User: The target is a cyanobacterial protein containing an RNA polymerase sigma-70 region 4 domain, possibly shown only in part: MLPDEVVAVECLKGDLRALLEQLPELQGQVMRMRYGIEDGEPMSLTAIGRHLGISRDRVRNLERDGLANLRRRREAVQAYVAS

The starting binder is a nanobody: EVQLVESGGGLVQPGGSLRLSCAASGRNISWYESAWYRQAPGKGRELVAGIGLGGIASYADSVKGRFTISRDNAKNTLYLQMNSLRPEDTAVYYCAALDLEGGLSLLQGRSAILYWGQGTLVTVSS

Co-folded model of the target and the binder:
């Protein structure tokens, strides 16, 4: 990861923590582990599944749903601010 | 997909103030995590200030209390207000943008596109 990218990533982590608090609990847990938001390294779908006691496919679906929710919330905020 | 153009640089005395502007086109600046970087001659590029999608600002320790980042979505422009300027603030200042998808890719150790302007020179000298 390039030095410029490292700094951009740290700013993004702060922003995402706030957004992820608004998701359903399990989706938020998966997203935080998937992207390394709190601490540690990003986890694979398999590792998350082992940690939570759910299938890899279930983790994938939770991530997909979490990403969809983030995009909707970001779009709603952006539409409000831009108008 | 966003194009960024910086302006407002110039020569200023120590203790003076400047406001830098970063005009965006192609897409609204509100779609991006945005930041100001600077590069002094012979040095690497360093972060100065960033502003997130939700509007939360962050600053390098060297500029805290002196610089303020802000975003005007109606004018599609990112700003950097620089007060109490010092000779060590002399640099080419760049604005940069990163969308959510690019940021998520970087968090997973993948690559992403950062969008950059061409830069504006700030010289702080008596």
């Amino acid at each position: 990861m390039l030095p410029d990218e490292v700094v951009a990533v740290e700013c993004l982590k702060g922003d995402l923590r706030a957004l992820l608090e608004q998701l359903p609990e399990l989706q938020g847990q998966v997203m935080r582990m998937r992207y390394g938001i709190e601490d540690g390294e990003p986890m694979s779908l398999t590792a998350i599944g082992r940690h939570l006691g759910i299938s890899r496919d279930r983790v994938r679906n939770l991530e997909r749903d979490g990403l969809a929710n983030l995009r909707r919330r970001r779009e709603a905020v952006q539409a409000y601010v831009a108008s | 997909e966003v194009q960024l153009v910086e302006s407002g640089g110039g020569l200023v005395q120590p203790g003076g103030s400047l406001r830098l502007s970063c005009a965006a086109s192609g897409r609204n600046i509100s779609w991006y995590e945005s930041a100001w970087y600077r590069q002094a001659p012979g040095k690497g590029r360093e972060l100065v200030a960033g502003i997130g999608l939700g509007g939360i600002a962050s600053y390098a320790d060297s500029v805290k209390g002196r610089f303020t980042i802000s975003r005007d979505n109606a004018k599609n422009t990112l700003y950097l207000q620089m007060n109490s300027l010092r000779p060590e603030d002399t640099a080419v200042y760049y604005c940069a943008a990163l969308d959510l998808e690019g940021g998520l890719s970087l968090l997973q150790g993948r690559s992403a596109i950062l969008y950059w302007g061409q830069g504006t020179l700030v010289t702080v000298s008596s």

Where do they meet?

Model: At a mostly helical site. Binder CDR1 lies against target L12, R74 and E75, CDR2 meets target D15, and CDR3 reaches target V9, L12, K13, Y35 and R71. The framework touches target D4 and V7. Numbering is sequential along each chain, not by an antibody scheme. All structures and outcomes here are computed, with no experimental confirmation.

User: Is predicted binding worse or better with the binder replacement G54L?

Model: Better. In CDR2, glycine offers only a backbone hydrogen bond to target D15, whereas leucine rests against target D15, L19 and V77, probably burying more nonpolar surface. Binder L104 also gains contact with target L16. This variant becomes the reference, the design that replacements are made in and compared with.

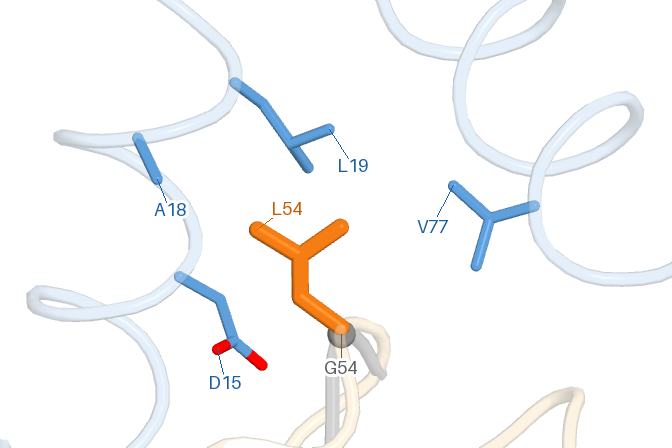
G54L, with the old residue gray, the new one orange, and target D15, A18, L19 and V77 blue. Only one of the repeated predictions is pictured each time, with dashes for its possible hydrogen bonds; the text goes by what most predictions agree on, which may be fewer bonds.

User: Say whether L104R with L107A raises predicted binding.

Model: It doesn't; it lowers it. These CDR3 leucines cover target V9, K13, L16 and Y35. Afterwards, binder R104 has no stable partner, A107 only grazes target R34 and S44, and the nanobody shifts. Lost hydrophobic packing is a likely cause, though the two replacements cannot be judged separately.

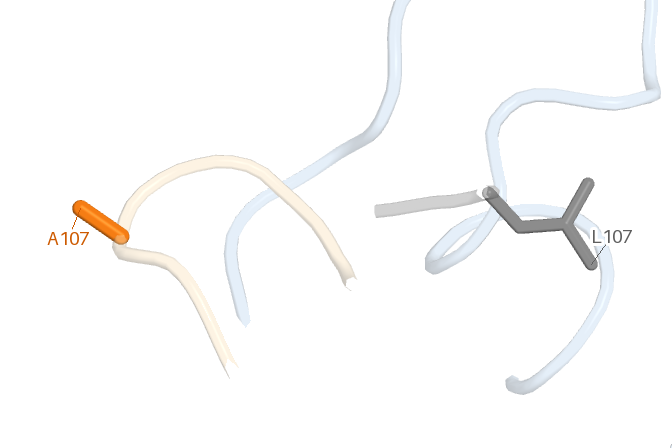
L107A, with the old binder laid onto the new pose and no target residue near enough to draw.

User: Up, down or flat: how does L53W with A57V affect modelled binding?

Model: Up. In CDR2, tryptophan keeps leucine's backbone hydrogen bond to target D15 and adds packing against target L12, L19 and R74. Binder V57 brushes target C11, where alanine has no lasting contact. The broad ring plausibly fills space between helices, but its share is not isolated. Both replacements join G54L in the reference.

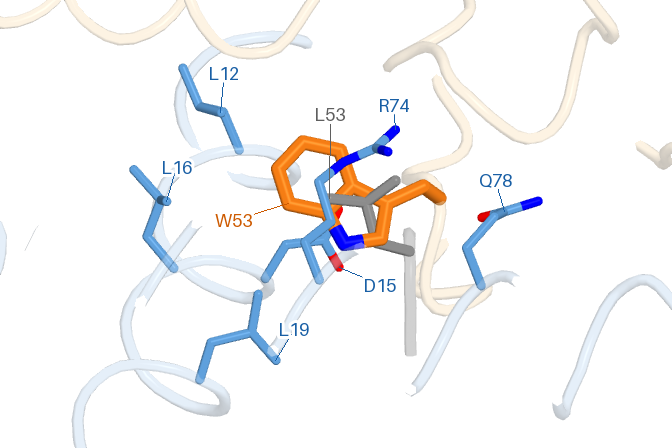
L53W among target L12, D15, L16, L19 and R74.

User: Would the L107D variant be expected to outcompete the reference?

Model: No, it would be expected to lose badly. Binder L107 lies against target L12, K13 and Y35, and with aspartate no reliable binding arrangement emerges. A short, charged side chain is probably costly to bury on this largely nonpolar patch.

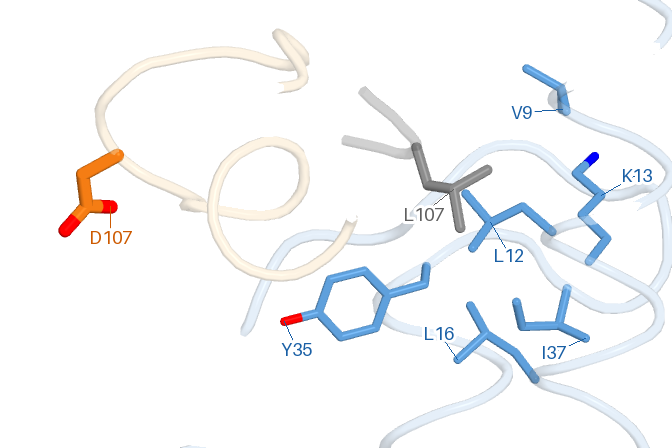
L107D laid onto the earlier pose, near target V9, L12, K13 and Y35.

User: Does L54V make predicted binding worse or better?

Model: Worse. Both side chains touch target D15, but elsewhere binder L104 loses target L16. Valine is shorter and branches closer to the backbone, which may seat CDR2 differently; the local contacts show no clear cause.

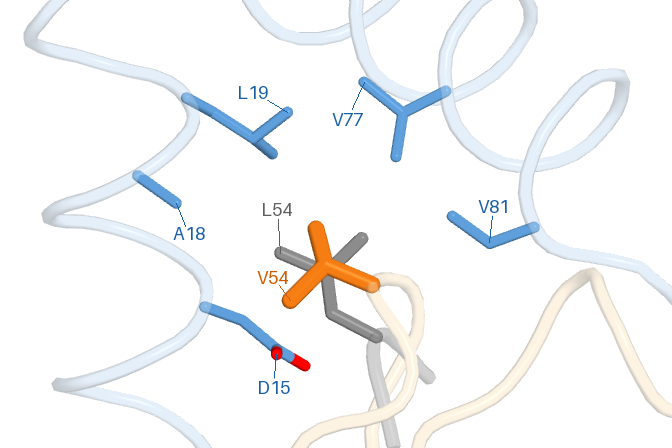
L54V beside target D15, A18, L19 and V77.

User: Does L104R alone raise computed binding?

Model: It doesn't; it lowers it sharply. Binder L104 sits on target L16 and Y35, while the arginine variant cannot be placed with confidence. That hydrophobic pair probably offers a charge little compensation for leaving water.

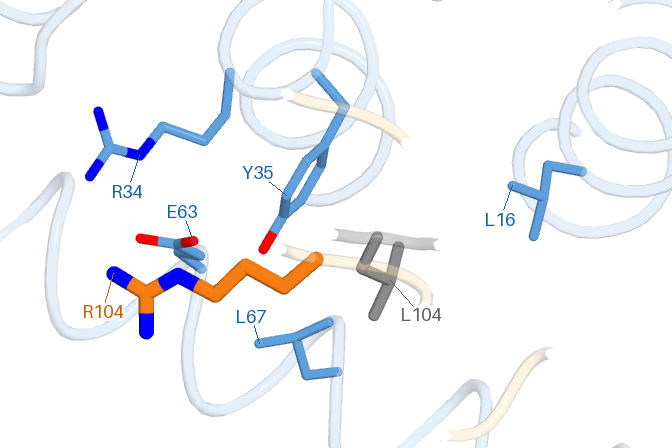
L104R near target L16, R34, Y35 and L67.

User: Does W53R send predicted binding up, down or nowhere?

Model: Far down. Arginine keeps the backbone bond to target D15 and hydrogen-bonds to the backbone of target R74, but gives up tryptophan's packing on target L12 and L19. It also brings positive charge close to R74. Both the lost packing and repulsion may contribute.

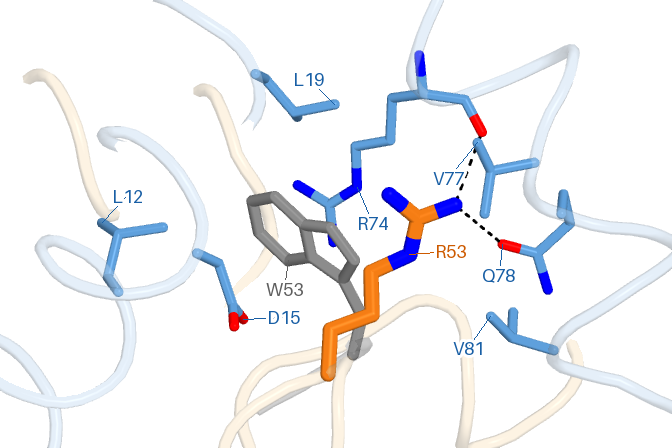
W53R among target L12, D15, L19 and R74.

User: Would G50A with G52R be predicted to outcompete the reference?

Model: No, it is predicted to lose by a wide margin. Both CDR2 glycines skim the target around C11. Binder A50 makes no steady contact, and R52 leans on target C11, while binder S30 and E33 lose hydrogen bonds to target Q78 and L12. Added bulk may disturb a close fit, through either replacement or both.

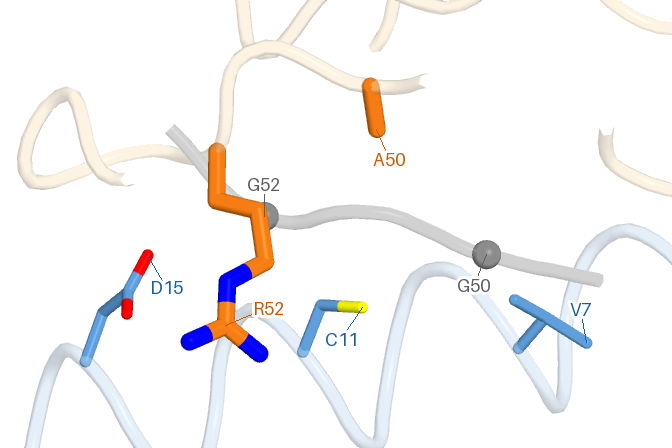
G50A and G52R beside target V7, C11 and D15.

User: Is modelled binding worse or better with Q108Y?

Model: Worse. This CDR3 glutamine touches target Y35. Tyrosine keeps that contact, reaches target P42 and hydrogen-bonds to target R34, yet binder L104 loses target L16. The local gains may come at the expense of the loop's overall fit.

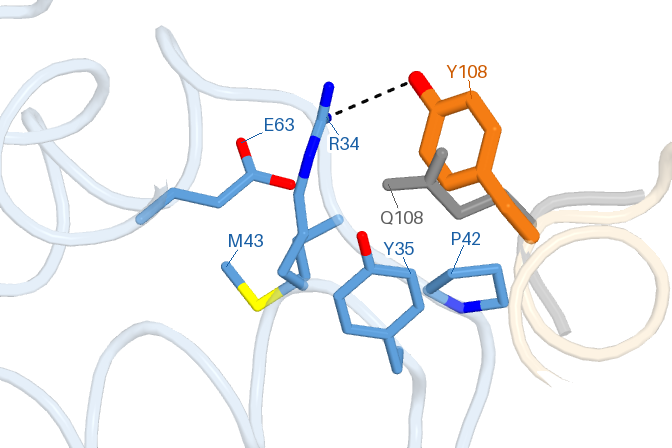
Q108Y beside target R34, Y35 and P42.

User: Say whether G52D raises predicted binding.

Model: It doesn't; it lowers it greatly. Binder G52 lightly touches target C11 and D15, and the aspartate variant finds no dependable pose. There may be little room for a side chain here, and an acidic one could also repel D15.

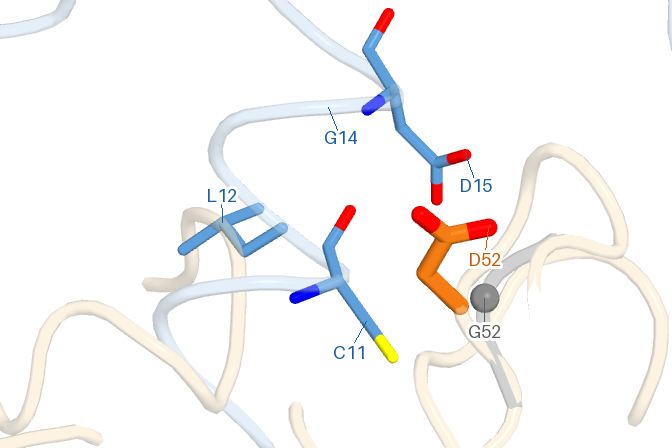
G52D laid onto the earlier pose, near target C11, L12, G14 and D15.

User: Up, down or flat: where does computed binding go with V57Y and L107Y?

Model: Steeply down. In the reference, binder V57 grazes target C11 and L107 covers target L12, K13 and Y35. With both tyrosines, no convincing complex is predicted. The rings may be too bulky, but neither can be singled out.

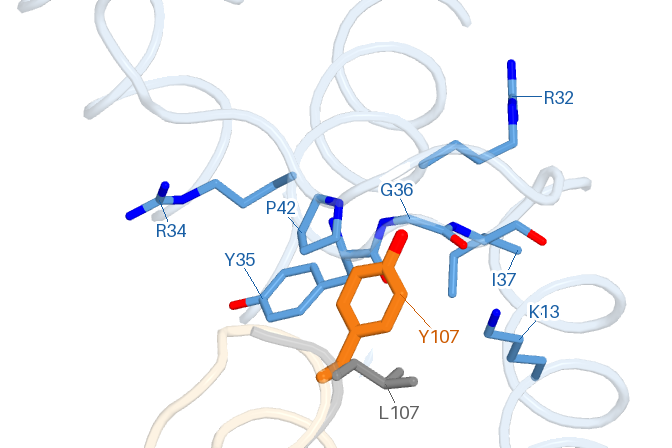
L107Y laid onto the earlier pose, near target K13, R34, Y35 and I37.

User: Would W53K be expected to beat the reference for the target?

Model: No, it is expected to fall far behind. Lysine retains the backbone bond to target D15 and hydrogen-bonds to target Q78, but abandons target L12 and L19 and puts positive charge near target R74. The parallel with arginine suggests that polar contacts cannot replace the ring's packing.

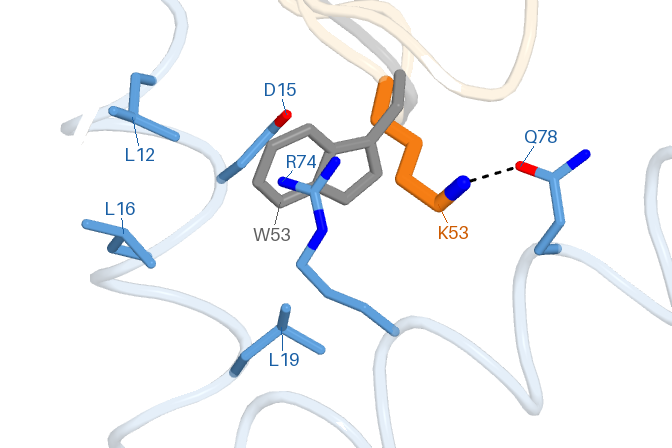
W53K among target L12, D15, L19, R74 and Q78.

User: Is predicted binding worse or better with L107F?

Model: Much worse. Phenylalanine keeps leucine's contacts with target L12, K13 and Y35 and adds target V9 and L16, so the contacts don't explain the drop. Shape may matter here as well as hydrophobicity.

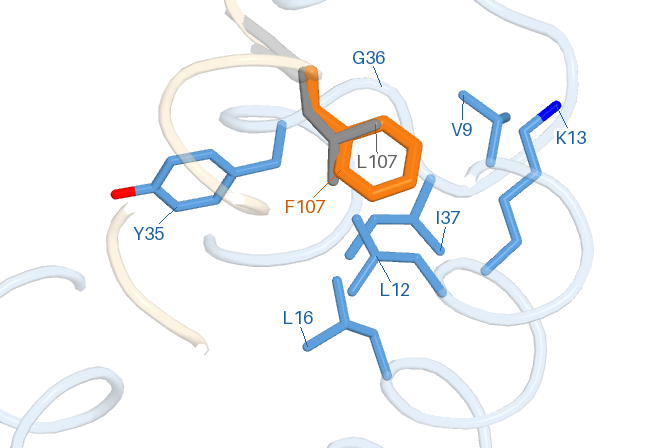
L107F among target V9, L12, K13, L16 and Y35.

User: Does E33V with G103V raise modelled binding?

Model: It doesn't; it lowers it substantially. Both valines pack against target L12, which binder G103 in CDR3 only brushes. However, the hydrogen bond from E33 in CDR1 to the L12 backbone disappears, and binder L104 and L107 lose target L16 and L12, respectively. Together the valines may crowd those leucines away.

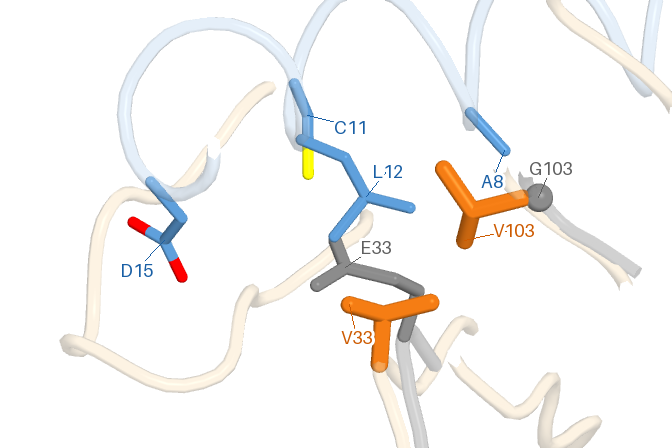
E33V and G103V near target A8, C11, L12 and D15.

User: Up, down or flat: how does E33K affect predicted binding?

Model: Down. Lysine still touches target L12 and turns a like-charge pairing with target D15 into a salt bridge. But glutamate's hydrogen bond to L12 goes, as do backbone bonds from binder W31 to target R74 and binder W53 to D15. Those losses may outweigh the matched charges.

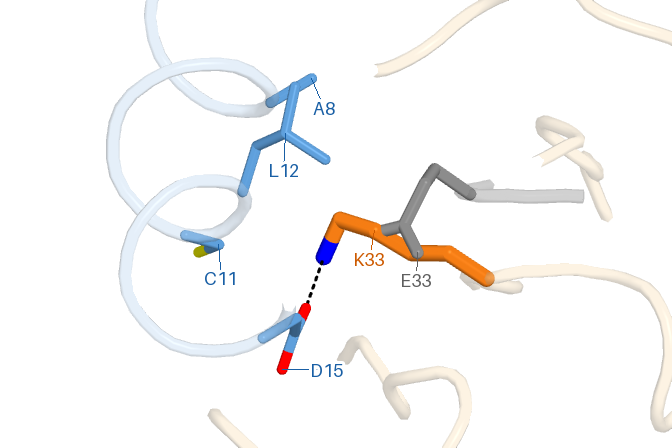
E33K beside target A8, C11, L12 and D15.

User: Would W31S with S58E be predicted to outcompete the reference?

Model: No, the prediction is a heavy loss. Binder W31 in CDR1 rests on target R74, E75 and Q78, while S58 in CDR2 skims target V7 and C11. The variant has no trustworthy pose. Removing the ring, adding charge near nonpolar residues, or both could be responsible.

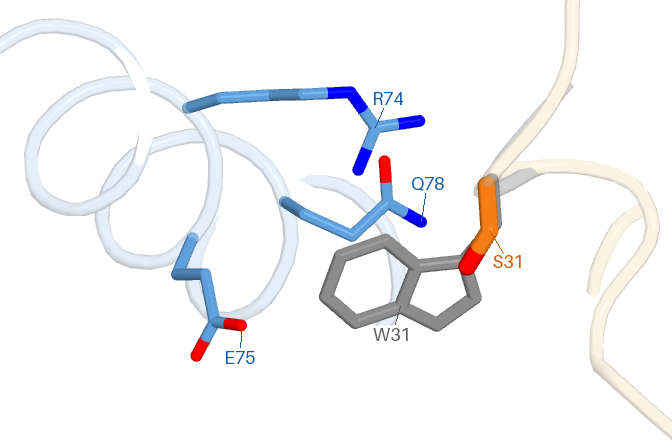
W31S laid onto the earlier pose, beside target R74, E75 and Q78.

User: Is computed binding worse or better with S58L?

Model: Neither; it is about unchanged. Leucine makes fuller contact with target C11 than serine does, and binder R45 gains a salt bridge to target D4. Meanwhile binder E33 loses its bond to target L12, and binder L104 leaves target L16. The changes may cancel, and the reference keeps S58.

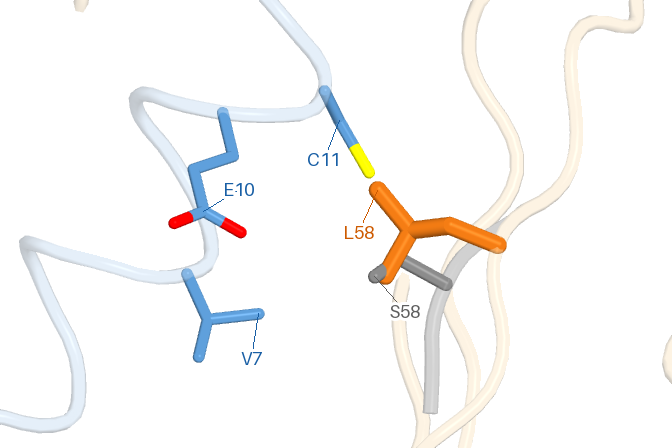
S58L near target V7, E10 and C11.

User: Say whether N28A raises predicted binding.

Model: It does. This CDR1 asparagine has no persistent target contact, alanine only grazes target Q78, and binder L106 loses target E5. These contacts don't account for the gain, though an effect on loop shape is possible. N28A is carried into the reference.

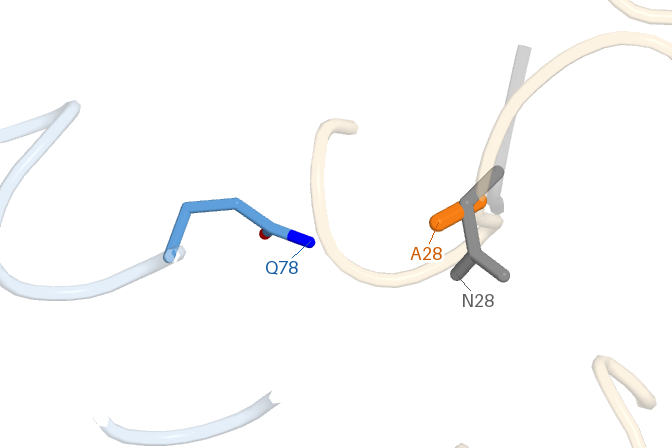
N28A beside target Q78.

User: Up, down or flat: what do L54I and S58T do to modelled binding?

Model: Down. Isoleucine still touches target D15 and V77 but lacks leucine's backbone bond to D15. Threonine sits against target C11 more fully than serine, and binder L104 loses target L16. The echo of L54V suggests that branching near the backbone suits position 54 poorly, although S58T may contribute.

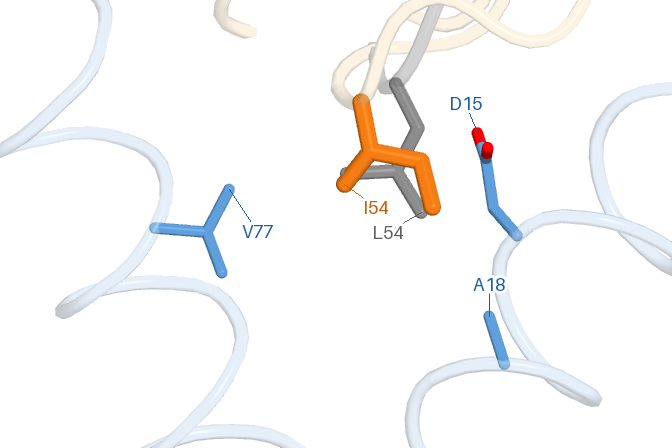
L54I beside target D15, A18 and V77.

User: Which variant ranks highest overall?

Model: The one carrying N28A, L53W, G54L and A57V. Its predicted binding is far better than the start's, and its modelled interface is moderately confident.

Its sequence is: EVQLVESGGGLVQPGGSLRLSCAASGRAISWYESAWYRQAPGKGRELVAGIGWLGIVSYADSVKGRFTISRDNAKNTLYLQMNSLRPEDTAVYYCAALDLEGGLSLLQGRSAILYWGQGTLVTVSS

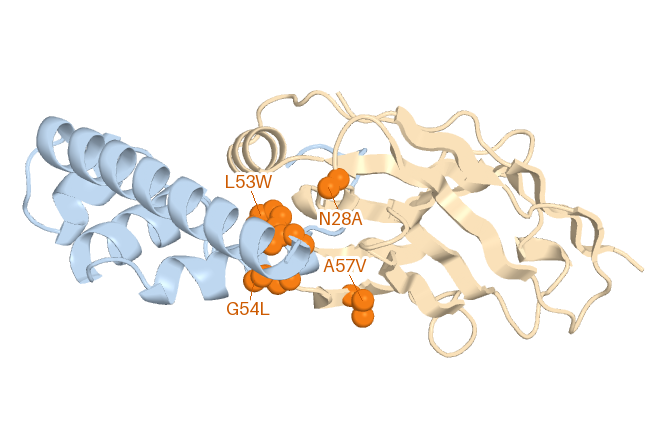
The whole final complex, with the target pale blue, the binder pale orange and the side chains that differ from the start as orange spheres.

User: What does this target want from a binder?

Model: The predictions favor closely fitted hydrophobic side chains against its helices. In CDR2, that means tryptophan at 53, spanning target L12, D15, L16 and R74, and leucine at 54 against target D15 and V77, both with backbone bonds to D15. In CDR3, it means leucines at 104 and 107 over target L12, K13, L16 and Y35, with glutamine preferred to tyrosine at 108.

In CDR1, they favor alanine at 28 and glutamate at 33. Binder W31 covers target R74, E75 and Q78, although its contribution, like that of binder V57, is never isolated. Binder E101 forms a salt bridge with target R71 but is never varied.

They disfavor charge at binder positions 53, 104 and 107, a charged side chain in place of G52, valine and perhaps isoleucine at 54, and aromatic bulk at 107. Extra contacts or a new salt bridge do not by themselves improve predicted binding, so each replacement is best judged together with what happens across the rest of the interface.